Target, a bacterial DUF433 domain-containing protein: MTTTIDIGTLIVKTPDTCGGRPRIANRRLSVQQIAVLYTREKLSPEEIKEEYDGLTLAEVHAALAYYYANTEQIETYLAQEKAEYDRAVAEYRKNQQL

Starting nanobody (VHH), numbered sequentially along the chain: DVQLVESGGGLVQPGGSLRLSCVASGFRIKRWATGWVRQAPGKGLEWVSEILLYGGPLYADSVKGRFAISRDNAKNTLYLQMNRLKPEDTAVYYCARGEWGLDYFDYAGQGTQVTVSS

Modelled complex:
């Protein structure tokens, strides 16, 4: 019994998991996290694989391929999350004044 | 190997303060969502606070304005400053990590006991 992996199944989107963001199938590791590690922290695919137990090079490369095929979308998610972060920090600082 | 080691718990009077520490090894805390959950006697786990993977500190309503989460990436250490402690804050406090957030975490430490009593 030999099973060929359909690499298109390695990346999934599921409502209510990772905010519906693209992620590695069967885990909560998002495409955008792998992209950040690769493009900003300059980790090699092997170094990325080593950070997450059970992650495969196929999954890392599928996430990177997804990112480069959908760069504007993924970068929009990252920008949205930064905006949400800035709002949360401002609200926290406001609430620290008792 | 992944480890999270909490410390800084203890006995404190109502209105007092404690600072919890969580030293991580085997991973970089900046690459994960990290935060604190707690378990009061006879109750289930309660989410307390986390630093989101792509965001800032979030707090349970019950601790907002009293607790402050922070981390020191150079020391690979997460902190929880707890002020104006109340008896209902009595619990074992656990440090945890997740690939996205603490709605699903894959590691937590052994916990540190916080007891708020007169």

All structures and outcomes here were computed, and none was measured by experiment.

## Trial 1: position 100

With the binder carrying tryptophan 100 to proline, the modelled complex appeared far less stable than with the starting design, the first template. Trp100 had rested against the target's Cys18, Arg21 and Ser30, whereas the proline variant could not be placed reliably. Proline lacks the broad indole ring and restricts the backbone, and either change could have been responsible. The template was kept.

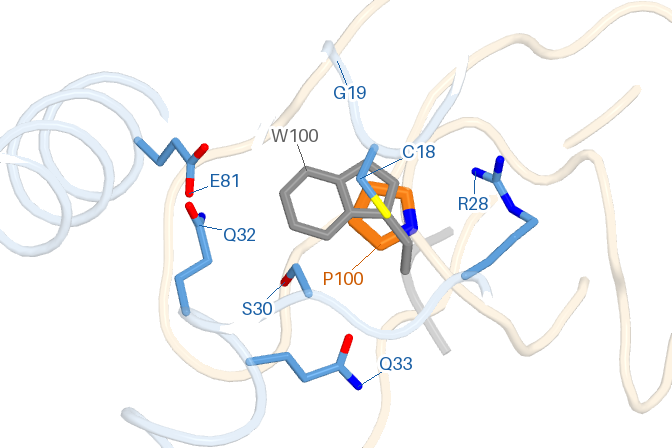
Tryptophan 100 to proline, with the old side chain in gray, the new one in orange and target residues, including Cys18, Gly19 and Ser30, in blue. Dashes in these pictures mark polar contacts in a single prediction; the text goes by what most predictions agree on, which may be fewer bonds.

## Trial 2: position 31

The arginine 31 to tyrosine variant was predicted to be a better binder than the template. Arg31 had formed salt bridges with the target's Glu41 and Glu51 and lain against Leu37, Leu43 and Glu51. Tyr31 gave up the salt bridges but kept that packing, extended it to Glu41 and retained the backbone hydrogen bonds to target Gln33 and Tyr52. An aromatic ring may suit this partly hydrophobic patch better than a flexible, charged chain.

Elsewhere, binder Leu53 reached target Val36, and binder Tyr54 gained packing and a hydrogen bond with target Arg40. Binder Phe67 lost its backbone hydrogen bond to target Tyr92, and binder Glu99 its contact with target Tyr52. This variant became the template.

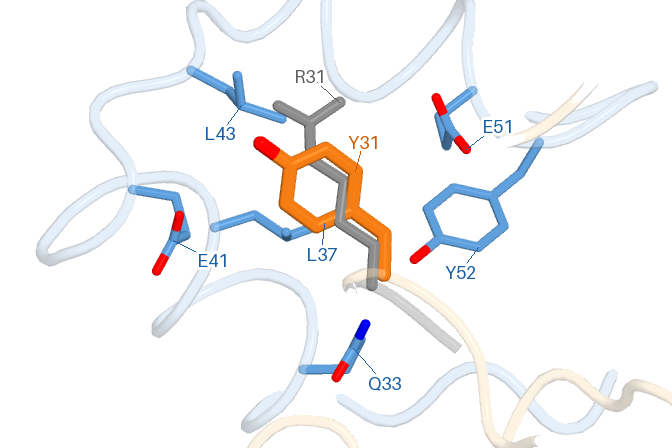
Arginine 31 to tyrosine, among target Gln33, Leu37, Glu41, Leu43, Glu51 and Tyr52.

## Trial 3: position 31

For the tyrosine 31 to leucine variant, binding was expected to be far weaker than the template's. Leu31 preserved the backbone hydrogen bonds and still touched target Leu37 and Glu51, but no longer met Glu41 or Leu43. The hydrogen bond from binder Tyr54 to target Arg40 also disappeared. Hydrophobic character alone seemed insufficient, probably because leucine was too short to span the patch. Tyr31 stayed.

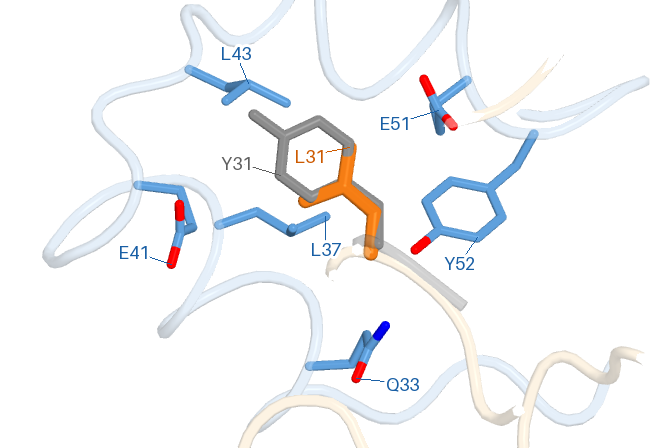
Tyrosine 31 to leucine, with target Leu37, Glu41, Leu43 and Glu51.

## Trial 4: position 32

Predicted binding after the swap of tryptophan 32 to arginine was far worse than the template's. Trp32 had hydrogen-bonded to target Glu51 and packed against both Glu51 and Tyr52. Arginine could in principle pair with the glutamate, but the variant gave no dependable model of the complex. This suggested that a complementary charge could not stand in for the large, flat ring. The swap was dropped.

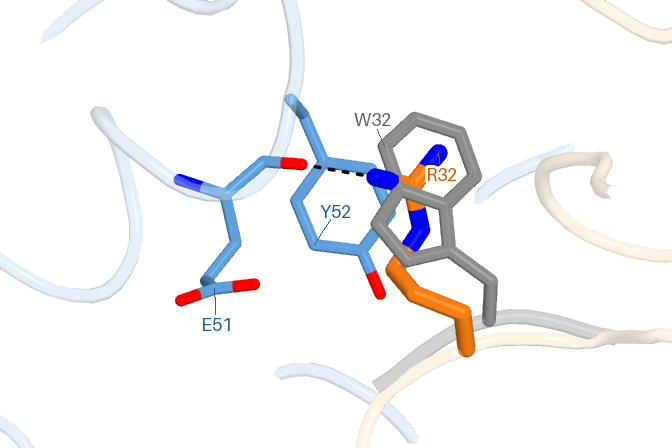
Tryptophan 32 to arginine, beside target Glu51 and Tyr52.

## Trial 5: position 32

Carrying tryptophan 32 to tyrosine, the binder formed a modelled complex that appeared less stable than the template's. Tyr32 still leaned on target Tyr52, but its hydrogen bond went to the backbone of Glu51, and it no longer packed against that residue. The smaller aromatic ring apparently did only part of the indole's job.

Binder Tyr54 also traded its hydrogen bond to target Arg40 for one to Glu41 and lost contact with Leu78, while binder Glu99 lost its hydrogen bond to the backbone of target Arg28. Trp32 was retained.

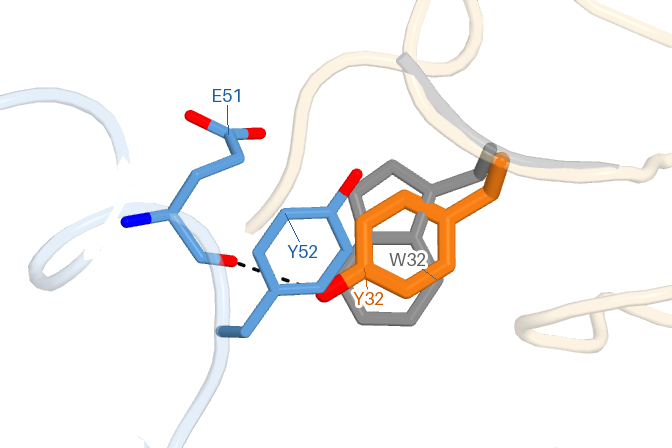
Tryptophan 32 to tyrosine, beside target Glu51 and Tyr52.

## Trial 6: position 28

Against the target, the arginine 28 to threonine variant was computed to be a better binder than the template. The binder's Arg28 had engaged target Glu51 only through a backbone hydrogen bond. Thr28 kept that bond and added one from its side chain. A short hydroxyl-bearing residue holds its donor close to the backbone, which plausibly suited a partner already so near. Binder Tyr54 lost its hydrogen bond to target Arg40, so that bond seemed dispensable. Thr28 joined Tyr31 in the template.

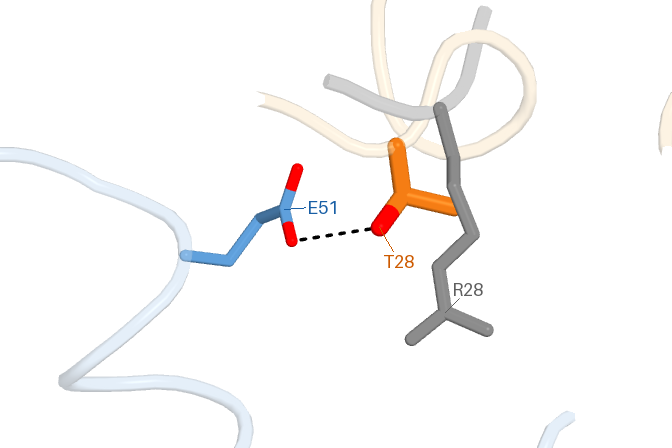
Binder arginine 28 to threonine, next to target Glu51.

## Trial 7: position 27

For the phenylalanine 27 to lysine variant, expected binding was much weaker than the template's. Phe27 had only grazed target Glu51, yet the variant's position on the target became uncertain. So slight a contact did not explain the result. The ring may instead have supported the binder loop that presents Thr28, Tyr31 and Trp32. The template was unchanged.

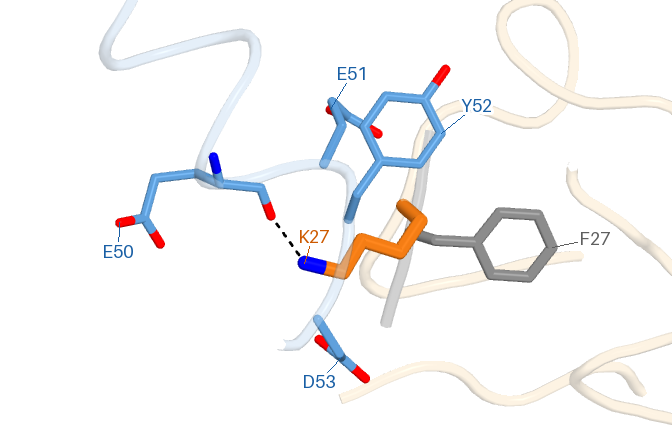
Phenylalanine 27 to lysine, near target Glu50, Glu51, Tyr52 and Asp53.

## Trial 8: position 31

After the swap of tyrosine 31 to aspartate, computed binding was far worse than the template's. Tyr31 had covered target Leu37, Glu41, Leu43 and Glu51, and no trustworthy arrangement emerged for its replacement. Aspartate would probably leave the leucines uncovered while bringing a negative charge close to the glutamates. The template kept its tyrosine.

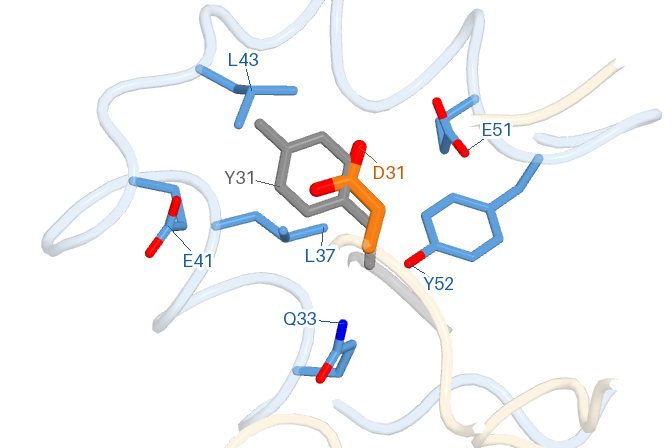
Tyrosine 31 to aspartate, laid onto the template's pose, with target Leu37, Glu41, Leu43 and Glu51.

## Trial 9: position 32

With tryptophan 32 to valine in the binder, the predicted complex appeared far less stable than the template's. Valine has neither a side-chain donor for target Glu51 nor a ring to lay against target Tyr52, and the variant could not be positioned with confidence. Alongside the arginine and tyrosine results, this pointed to a need for an aromatic ring, with tryptophan the best fit tried. Trp32 remained.

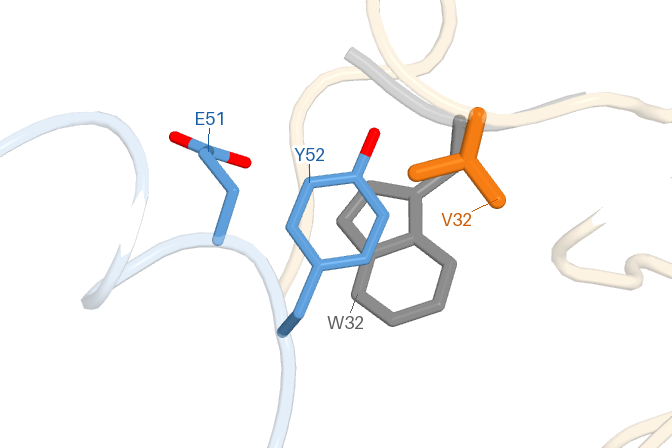
Tryptophan 32 to valine, beside target Glu51 and Tyr52.

## Trial 10: position 31

The tyrosine 31 to lysine variant was predicted to be a far worse binder than the template. Although Tyr31 had touched the acidic Glu41 and Glu51 of the target, a positive charge here yielded no reliable complex. Arginine had been accommodated in the starting design, so the charge itself was unlikely to be the whole problem. Lysine lacks the flat group that arginine and tyrosine share, and may have covered target Leu37 and Leu43 poorly. The swap was not kept.

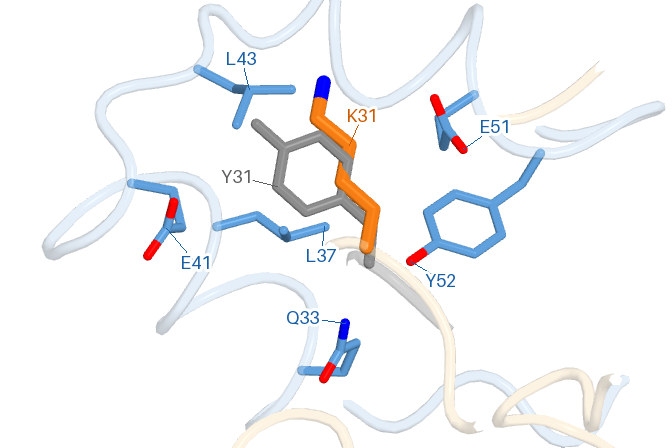
Tyrosine 31 to lysine, superimposed on the template's pose, with target Leu37, Glu41, Leu43 and Glu51.

## Trial 11: position 56

For the glycine 56 to leucine variant, binding was expected to be far stronger than the template's. Gly56 had scarcely reached target Tyr85, whereas Leu56 settled against both Glu84 and Tyr85 on a target helix.

The binder also shifted on the target. Its Tyr54 gained packing with target Glu81 and a hydrogen bond to Glu84, its Leu53 moved from target Val36 and Glu41 to Gln33, and its Trp32 stopped packing against target Glu51. The benefit probably came from filling empty space beside the helix together with this resettling, though the two could not be separated. Leu56 was carried forward with Thr28 and Tyr31.

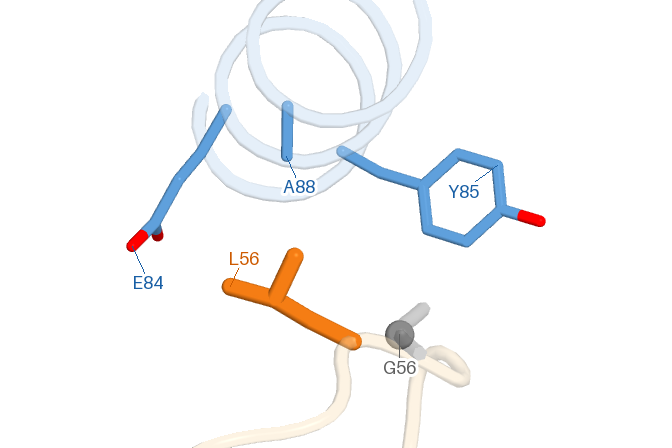
Glycine 56 to leucine, alongside target Glu84, Tyr85 and Ala88.

## Trial 12: position 31

Modelled binding after tyrosine 31 to leucine, now with Leu56 present, was far worse than the template's. As in trial 3, Leu31 held the backbone hydrogen bonds but fell short of target Glu41 and Leu43. Binder Trp32 regained packing with target Glu51, but binder Tyr54 lost its hold on target Glu84, and binder Glu99 lost contact with target Tyr52. The preference for the larger ring thus appeared to survive the binder's shift. Tyr31 stayed.

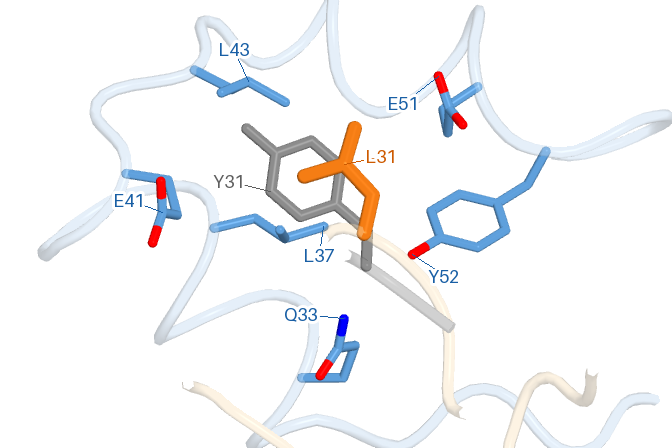
Tyrosine 31 to leucine, among target Gln33, Leu37, Glu41, Leu43, Glu51 and Tyr52.

## Trial 13: position 53

With the binder carrying leucine 53 to asparagine, the computed complex appeared less stable than the template's. Leu53 had rested on target Gln33, and Asn53 kept that contact and added a hydrogen bond to it. However, packing was lost between binder Tyr54 and target Glu84, and between binder Leu56 and target Tyr85. The new bond may not have repaid the looser fit along the helix or the cost of stripping water from an amide. Leu53 was retained.

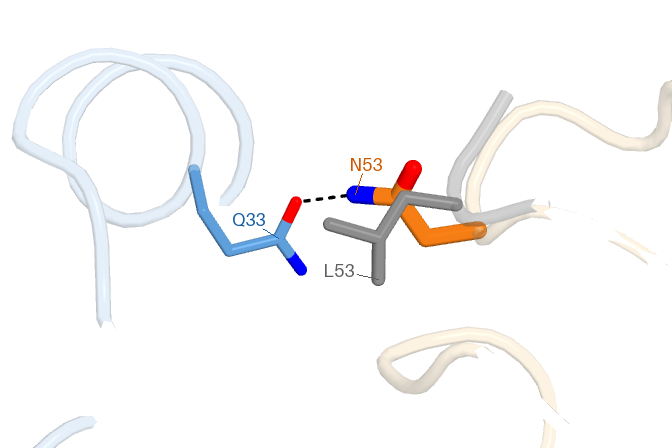
Leucine 53 to asparagine, next to target Gln33.

## Trial 14: position 56

The leucine 56 to phenylalanine variant was modelled as a worse binder of the target than the template. Where Leu56 had lain against target Glu84 and Tyr85, Phe56 met Tyr85 and Ala88, further along the helix. Binder Tyr54 lost both its hydrogen bond and its packing with target Glu84. The bulkier, more rigid ring seemed to reach Ala88 at the expense of the fit around Glu84. The template kept Leu56.

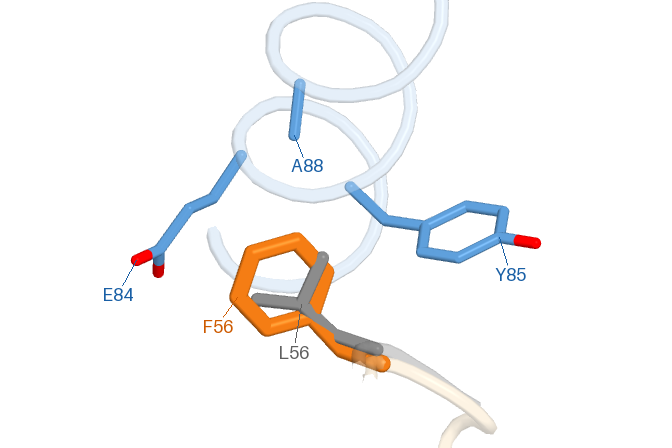
Leucine 56 to phenylalanine, alongside target Glu84, Tyr85 and Ala88.

## Trial 15: position 99

For the glutamate 99 to lysine variant, expected binding was far weaker than the template's. Glu99 had formed a salt bridge with target Arg27, hydrogen-bonded to the backbone of target Arg28 and Leu29, and packed against those residues and Tyr52. The lysine variant had no well-defined placement. Its positive charge would probably be repelled by the arginines, and its ammonium group cannot accept hydrogen bonds from backbone amides. Glu99 stayed.

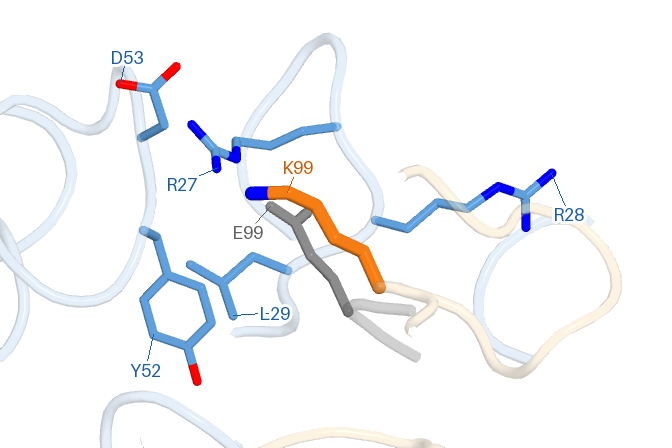
Glutamate 99 to lysine, overlaid on the template's pose, with target Arg27, Arg28, Leu29 and Tyr52.

## Trial 16: position 27

Predicted binding after the swap of phenylalanine 27 to arginine was far worse than the template's. As with lysine, no convincing complex was obtained, and the marginal contact between Phe27 and target Glu51 did not account for the loss. Both basic replacements fared badly despite the acidic target residues nearby, which was consistent with a structural role for the ring. The swap was dropped.

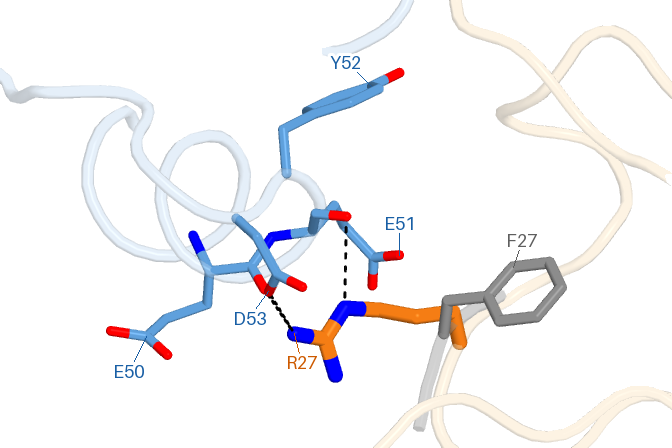
Phenylalanine 27 to arginine, near target Glu50, Glu51, Tyr52 and Asp53.

## Final design

The best design was the template from trial 11, combining arginine 28 to threonine, arginine 31 to tyrosine and glycine 56 to leucine. It was predicted to bind far better than the starting nanobody, and its interface was modelled with confidence.

Final sequence: DVQLVESGGGLVQPGGSLRLSCVASGFTIKYWATGWVRQAPGKGLEWVSEILLYGLPLYADSVKGRFAISRDNAKNTLYLQMNRLKPEDTAVYYCARGEWGLDYFDYAGQGTQVTVSS

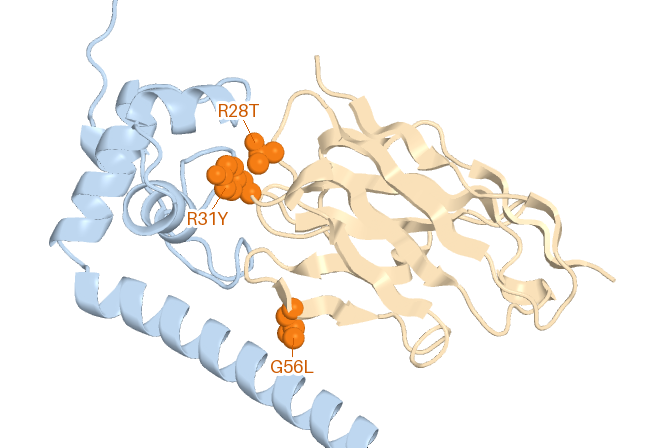
The whole final complex, with the target in pale blue, the binder in pale orange and the side chains that differ from the start as orange spheres.

## What the predictions favored

Around the target's Leu37, Glu41, Leu43, Glu51 and Tyr52, the predictions favored large aromatic side chains on the binder: tyrosine at 31 to span the patch and tryptophan at 32 to combine packing with a hydrogen bond. Threonine at 28 supplied a short donor for target Glu51. Toward target Gln33 and the helix bearing Glu84 and Tyr85, they favored medium-sized aliphatic residues, with leucines at binder positions 53 and 56 flanking Tyr54.

The target's loop residues from Cys18 to Ser30 were best matched by an acidic Glu99 and a broad Trp100 on the binder, although each was compared with only one drastic replacement. Binder Lys30, Tyr54 and Tyr104 also contacted the target but were never varied.

The predictions disfavored small or charged side chains at binder positions 31 and 32, asparagine at 53, glycine or phenylalanine at 56, charge reversal at 99 and proline at 100. They also argued for keeping Phe27 despite its slight contact, and against adding positive charge at 27, 31 or 32 merely because target glutamates lay nearby.